Fitting a nanobody to a surface of helices and loops

A surface that mixes nonpolar side chains, charged groups and exposed backbone asks two things of a binder: cover the nonpolar parts, and leave no buried polar group without a partner. The site considered here poses this problem across helices and loops of a restriction endonuclease type II-like domain-containing protein from Micromonosporaceae. Every structure and binding outcome below is computed, and none comes from a measurement.

The target sequence, possibly one domain of the protein: MTDFQRAVHRRLTAAGLRAVPQFRIGNFKVDFMIATPDGRRLAVECDGDSYHGAEAFAHDLRRQAILERVGNCVFVRLRASVFHRDPDAAMRPVWERAEELGLIVTSRADT

The starting nanobody: QVQLQESGGGLVQPGGSLRLSCAASGTTVSSWLMGWYRQAPGKERELVASIWSKGRTNYAESVEGRFTISRDNVKNTLYLQMNSLKPEDTAMYYCRDMVKESWGQGTQVTVSS

A model of the two together, with the target as the first chain:
């Protein structure tokens, strides 16, 4: 895991969310997957700031649409530069989606 | 800077009730996720109750039906109402902002016959 991914994972764990790193859906991997009791899932992607034009952006959108349909998940994408500048603000969409999905916090969040 | 101050602990007989309070500053009790934890001697700290910003609550099985988490947004205070207390509820109780990873100092609850 990158330092960015480690920082995001630590915050998810501290909130009592069990994030499975490098979760595989078919031929795709997502950085973190958090399951719900009803089978819906929250996927969190930690993207670097590399952006190589409209074709790479379109590929990312197609990949996400496939994973959302096949994996029954809601995606949140975090950019490294945004997180570095204000990690609390960058994490807000994660908390919003976690609440919407009714994610269960662990009964033993002592770590 | 987040500060959390618990109060309301004490000595109570089995079957009794207590209400714990947690005064917050540097965060709000309607933050994304707030919780109460407890730690008995020689045991790990465990989540007892949690409340999301929109009010969804979760409870440990050992306290469900007996404990109620609530909050007062005007006073910026989180509460834990503890009814039908048992000796096994004896522990140090902590308030936590689970998103900002802040702990209170704790308040002791002792349930003794």
């Amino acid at each position: 895991m990158t330092d960015f991914q480690r920082a995001v994972h630590r915050r998810l764990t501290a909130a009592g969310l069990r994030a499975v790193p490098q979760f595989r859906i078919g031929n795709f991997k997502v950085d973190f997957m958090i399951a719900t009791p009803d089978g819906r899932r929250l996927a969190v992607e930690c993207d670097g700031d590399s952006y190589h034009g409209a074709e790479a952006f379109a590929h990312d959108l197609r990949r996400q649409a496939i994973l959302e349909r096949v994996g029954n998940c809601v995606f949140v994408r975090l950019r490294a530069s945004v997180f570095h500048r204000d990690p609390d603000a960058a994490m807000r969409p994660v908390w919003e989606r976690a609440e919407e999905l009714g994610l269960i916090v662990t009964s033993r969040a002592d770590t | 800077q987040v500060q959390l101050q618990e109060s309301g602990g004490g000595l109570v007989q089995p079957g009794g009730s207590l209400r714990l309070s947690c005064a917050a500053s540097g965060t709000t009790v309607s933050s994304w996720l707030m919780g109460w934890y407890r730690q008995a001697p020689g045991k790990e700290r465990e989540l007892v109750a949690s409340i999301w910003s929109k009010g969804r609550t979760n409870y440990a099985e050992s306290v469900e039906g007996r404990f109620t988490i609530s909050r007062d947004n005007v006073k910026n205070t989180l509460y834990l109402q503890m009814n039908s207390l048992k000796p096994e509820d004896t522990a140090m109780y902590y308030c936590r902002d689970m998103v900002k990873e802040s702990w209170g100092q704790g308040t002791q609850v002792t349930v003794s016959s």

Numbering is sequential along each chain and follows no antibody scheme. Target residues are always identified as such, and all others belong to the nanobody, whose binding loops are CDR1, CDR2 and CDR3. Each variant is made from, and compared with, the best design so far, called the template.

Glycine in place of Ser50, in CDR2, greatly reduces predicted binding. The serine only grazes target Val105, yet without it the nanobody has no reliable placement. So slight a contact does not explain the loss, though glycine may loosen the base of the loop.

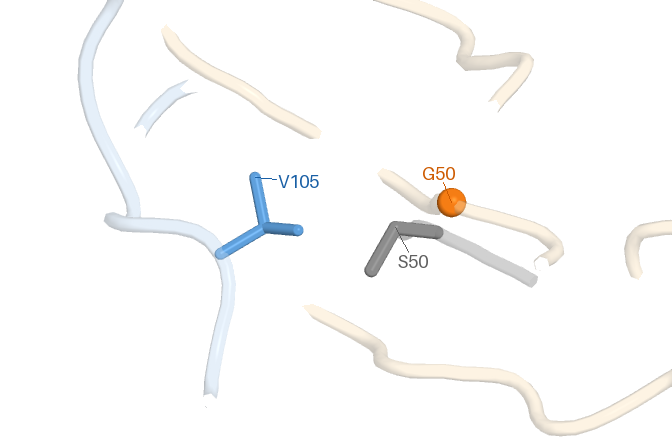
Glycine in place of Ser50 near target Val105, with the old side chain in gray, the new residue in orange and the target in blue. Here and below, any dashes link polar atoms that lie close in one sampled model; some don't hold up in repeat predictions, and the text doesn't count them.

Arginine in place of Trp52 in CDR2, with isoleucine in place of Met98 in CDR3, comes out far behind in the prediction. In the template, the tryptophan lies against target Ala98 and Glu99, and the methionine against target Ala15. The variant finds no dependable pose. Trading a broad ring for a flexible charged chain plausibly costs packing, but either mutation could be responsible.

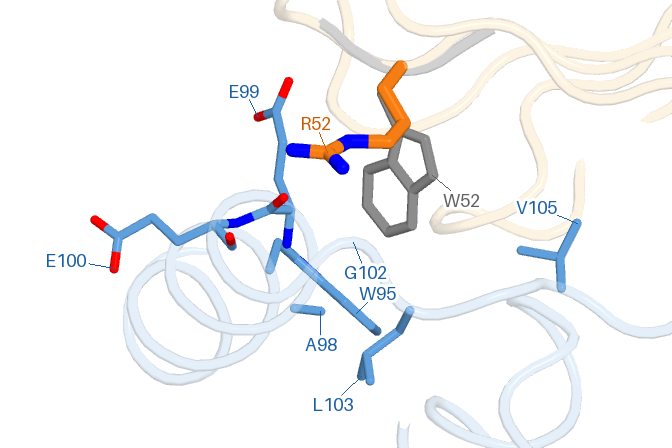
Arginine in place of Trp52, overlaid on the template's pose, with target Trp95, Ala98, Glu99 and Val105.

Tyrosine in place of Trp32 in CDR1, with arginine in place of Lys54 in CDR2, is strongly disfavored by the calculation. Trp32 rests on target Trp95 and Glu96, while Lys54 lies against target Glu99 and hydrogen-bonds to it through the backbone. Although aromatic character and positive charge are both conserved, no convincing complex remains, and the contacts do not show why.

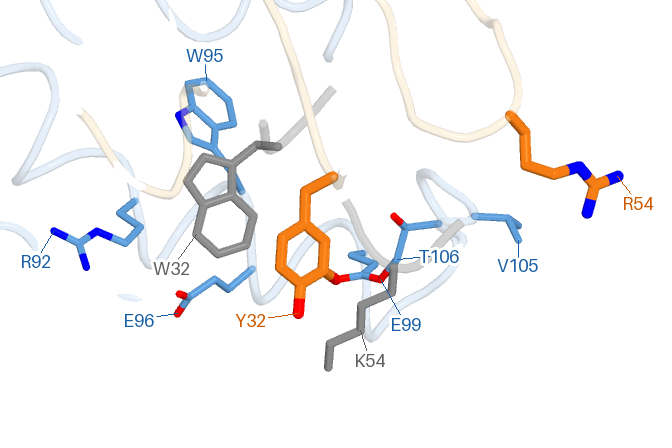
Tyrosine in place of Trp32 and arginine in place of Lys54, with target Trp95, Glu96 and Glu99.

With proline in place of Trp32, predicted binding is improved. The small ring keeps the contact with target Trp95 and gives up the one with target Glu96. Elsewhere, framework residue Leu47 loses a main-chain hydrogen bond with target Ser107. Since no contact is gained, the benefit may come from proline restricting the loop's shape. This variant becomes the template.

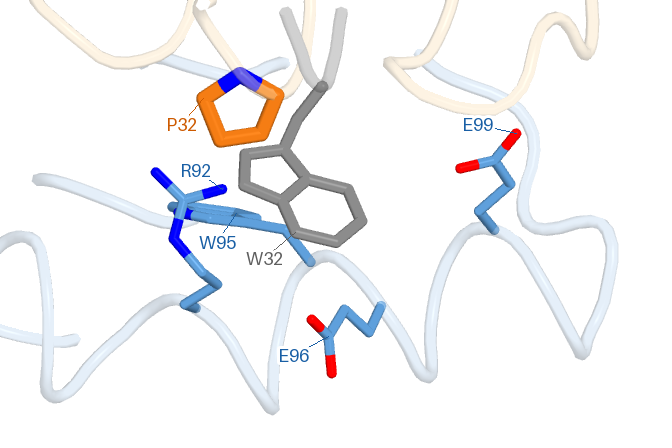
Proline in place of Trp32, with target Arg92, Trp95, Glu96 and Glu99.

Glycine in place of Pro32 falls far behind in the prediction. The ring that meets target Trp95 is gone, and the nanobody can no longer be placed with confidence. Glycine offers neither a nonpolar side chain nor backbone restraint, and either loss could matter.

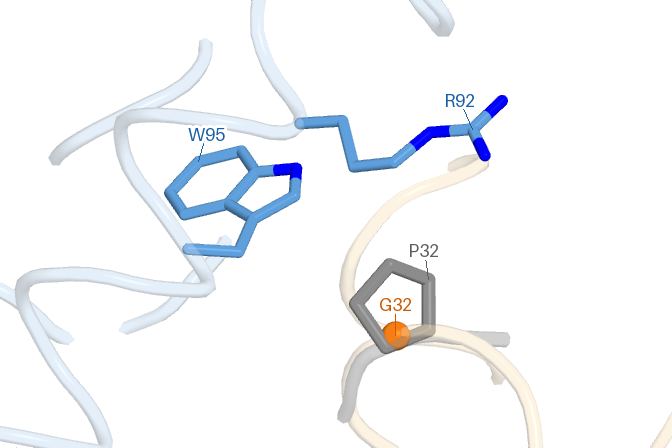
Glycine in place of Pro32, with target Arg92 and Trp95.

Lysine in place of Ser50 sharply reduces predicted binding. The serine's light contact with target Val105 gives way to an uncertain pose. A long, charged side chain is probably hard to accommodate beside this nonpolar residue.

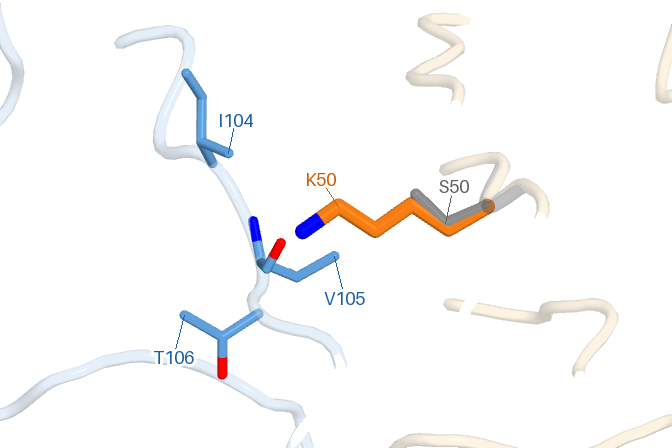
Lysine in place of Ser50, overlaid on the template's pose, with target Ile104, Val105 and Thr106.

Alanine in place of Val29 in CDR1, with serine in place of Arg96 in CDR3, is disfavored by the calculation. Position 29 makes no lasting contact in either form. Arg96 hydrogen-bonds to the backbone of target Ala14, and the short serine loses that link, although Leu33 gains packing against target Val105. The cost could lie in the missing bond or in weaker internal support for CDR1.

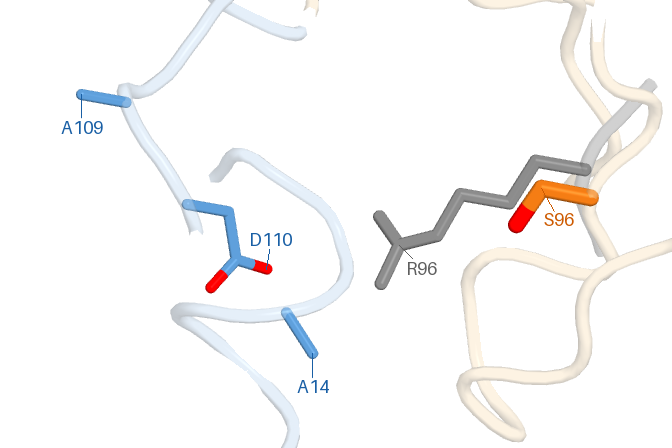
Serine in place of Arg96, with target Ala14, Ala109 and Asp110.

Arginine in place of Ser53, with glycine in place of Asn58, both in CDR2, comes out ahead in the prediction. In the current template Ser53 only brushes target Glu99, whereas Arg53 forms a backbone hydrogen bond to it. Gly58 gives up the asparagine's faint contact with target Ile104. A positive charge near the glutamate may help, but the two effects cannot be separated. Both mutations enter the template.

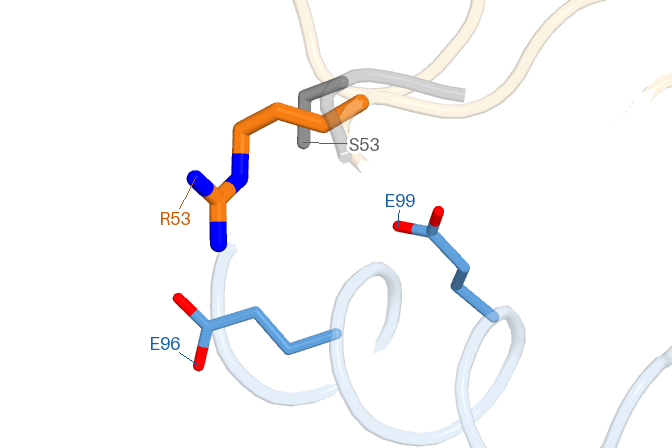
Arginine in place of Ser53, with target Glu96 and Glu99.

Proline in place of Arg53 is heavily disfavored by the calculation. Arg53 bonds to target Glu99 through its backbone, and proline has no amide hydrogen to donate. Its ring may also distort the turn that presents the neighboring backbone groups, which would account for the lack of a settled pose.

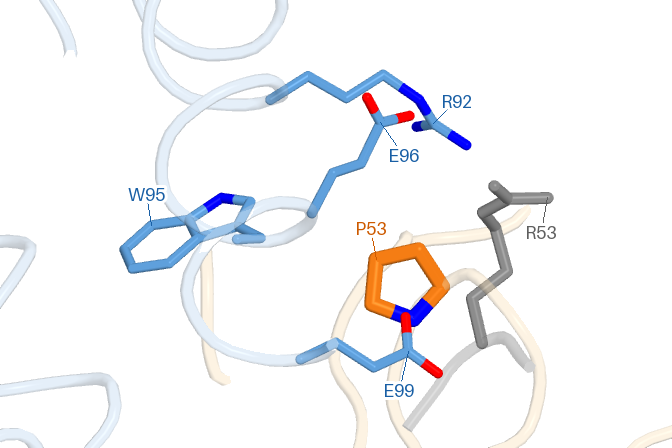
Proline in place of Arg53, with target Trp95, Glu96 and Glu99.

With phenylalanine in place of Ser50, predicted binding is reduced. The ring presses against target Val105, which the serine scarcely reaches, but Leu47 loses a backbone hydrogen bond that the current template makes to target Ser107. The added bulk may nudge the target loop away from the framework, so that a local gain in packing is paid for elsewhere.

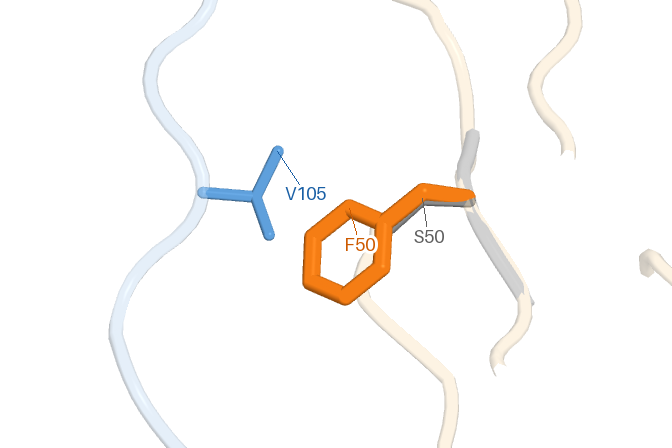
Phenylalanine in place of Ser50, with target Val105.

Aspartate in place of Ser50, with lysine in place of Arg96, comes out far behind in the prediction. No trustworthy pose remains in which to follow the original contacts with target Val105 and Ala14. Aspartate would bring a charge beside the valine, and lysine has less reach and fewer donor groups than arginine, so both mutations are suspect.

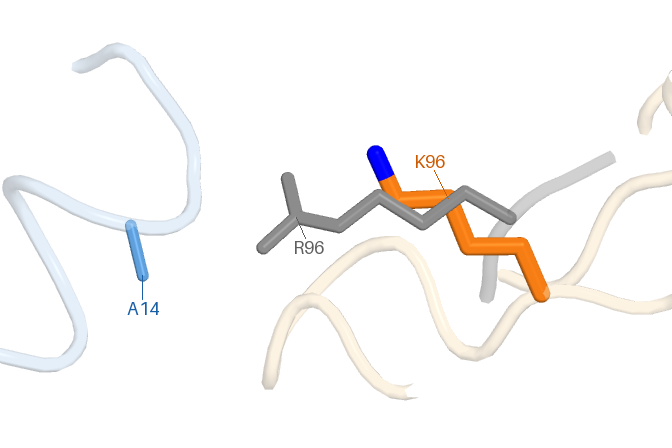
Lysine in place of Arg96, with target Ala14.

Lysine in place of Arg53 leaves predicted binding essentially unchanged. The backbone hydrogen bond to target Glu99 fades to a marginal contact, while the positive charge is preserved. That single bond therefore seems dispensable. The template keeps its arginine.

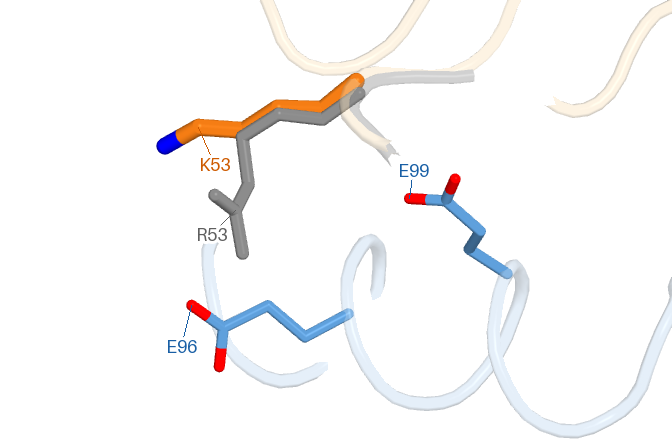
Lysine in place of Arg53, with target Glu96 and Glu99.

Aspartate in place of Arg96 comes out about level in the prediction. The bond to target Ala14 disappears and the nanobody shifts. Ser50 now packs against target Val105 and hydrogen-bonds to its backbone, but Trp52 loses contact with that valine, Leu47 loses its bond to target Ser107, and Arg45 approaches the like charge of target Arg108. Gains and losses appear to cancel, suggesting that Arg96 is replaceable when other contacts compensate. The mutation is not carried forward.

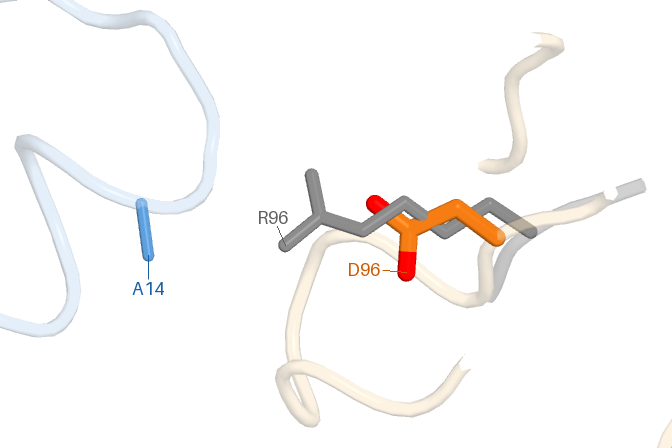
Aspartate in place of Arg96, with target Ala14.

Asparagine in place of Met98 is favored by the calculation. The methionine lies against target Ala15 and Val105. Asparagine keeps the alanine contact and adds a hydrogen bond to that residue's backbone. Meanwhile Leu33 picks up target Val105 and Trp52 reaches target Leu17, although one hydrogen bond from Leu47 to target Ser107 is lost. The shorter amide probably satisfies a backbone group that methionine cannot, while letting its neighbors settle closer. Asn98 joins the template.

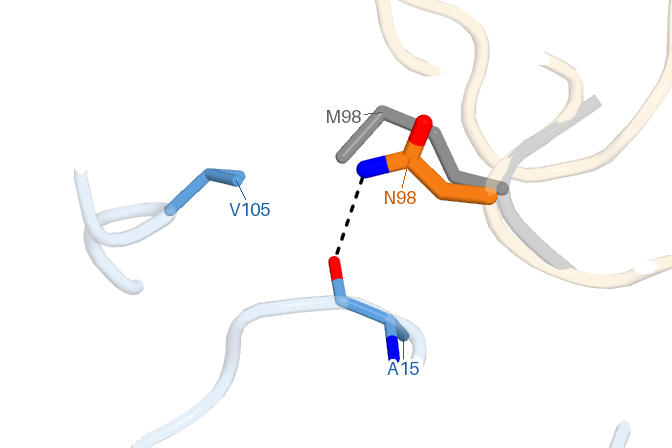
Asparagine in place of Met98, with target Ala15 and Val105.

Tyrosine in place of Leu33, in CDR1, greatly reduces predicted binding. Leucine bridges target Ala15 and Val105, whereas the tyrosine variant has no well-defined position on the target. A larger, rigid ring with a polar tip probably fits poorly between these two nonpolar residues.

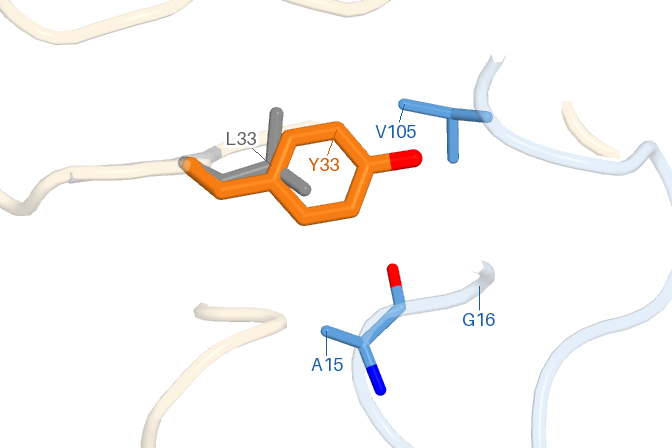
Tyrosine in place of Leu33, overlaid on the template's pose, with target Ala15, Gly16 and Val105.

Glutamine in place of Trp52, with serine in place of Arg53, is strongly disfavored by the calculation. Trp52 now lies against target Leu17, Trp95, Ala98, Glu99 and Val105, and Arg53 bonds to target Glu99. The variant yields no credible complex. Since earlier templates tolerate Ser53, loss of the broad indole ring is the likelier cause, although it is not tested alone.

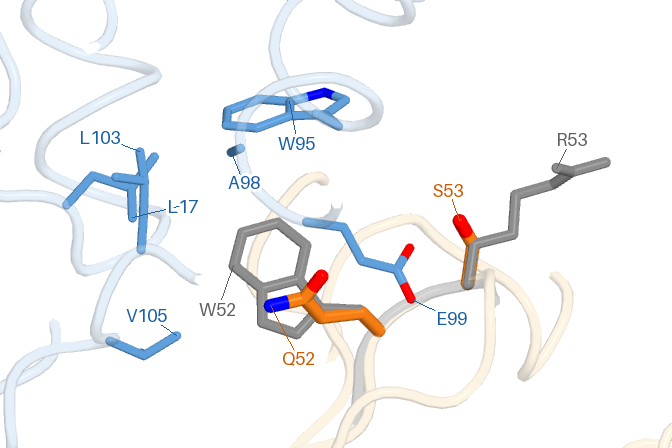
Glutamine in place of Trp52 and serine in place of Arg53, overlaid on the template's pose, with target Leu17, Trp95, Ala98, Glu99 and Val105.

Leucine in place of Val99, in CDR3, comes out behind in the prediction. Valine sits against target Trp95. With leucine the nanobody adopts a different pose, in which this residue meets target Glu96 and makes a backbone hydrogen bond to target Arg92. One extra carbon and a different branch point may be enough to spoil the original fit.

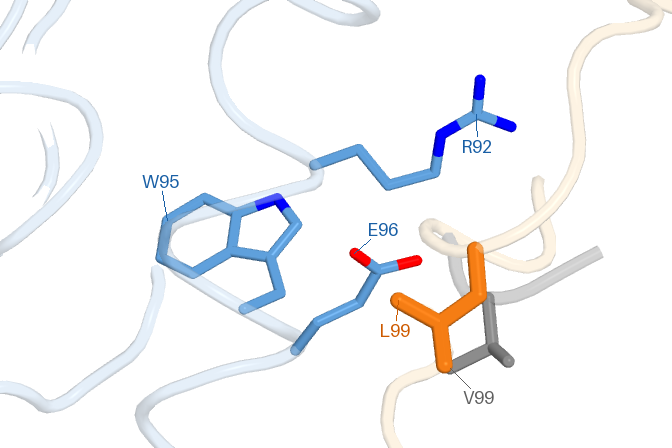
Leucine in place of Val99, with the template overlaid on the new pose beside target Arg92, Trp95 and Glu96.

The best design overall carries Pro32, Arg53, Gly58 and Asn98. It comes out far ahead of the starting nanobody in the prediction, and its interface is modelled with confidence.

Its sequence: QVQLQESGGGLVQPGGSLRLSCAASGTTVSSPLMGWYRQAPGKERELVASIWRKGRTGYAESVEGRFTISRDNVKNTLYLQMNSLKPEDTAMYYCRDNVKESWGQGTQVTVSS

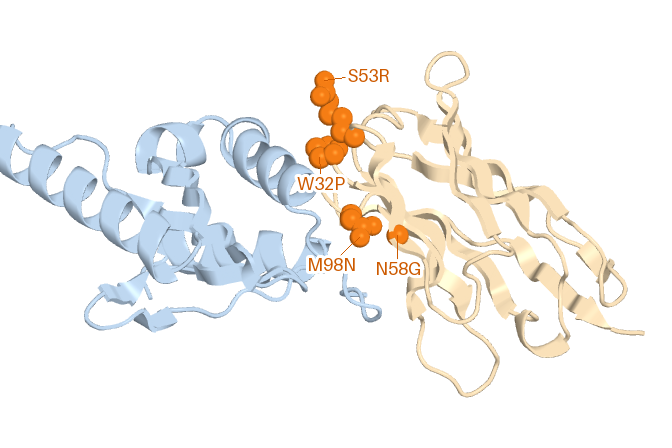
The final complex, with the target in pale blue, the nanobody in pale orange and the side chains that differ from the start as orange spheres.

Against this target, the predictions favor a closely fitted nonpolar center. It has a broad aromatic ring at position 52, leucine at 33 between target Ala15 and Val105, and compact proline and valine at 32 and 99 against target Trp95. Leu47 and a small, neutral serine at 50 help cover target Val105.

Around this center they favor polar partners. The backbone of residues 53 to 56 hydrogen-bonds to target Glu99, with arginine or lysine serving about equally at 53. Asn98 bonds to the backbone of target Ala15, and the more replaceable Arg96 to that of target Ala14 and Asp110. The final model also pairs Glu44, Lys100 and Glu101 with target Arg108, Asp88 and Arg10, respectively, although no variant tests these salt bridges. The predictions disfavor glycine at 32 or 50, bulk or charge at 50, proline at 53, tyrosine at 33, leucine at 99 and, judging from paired mutations, loss of the ring at 52.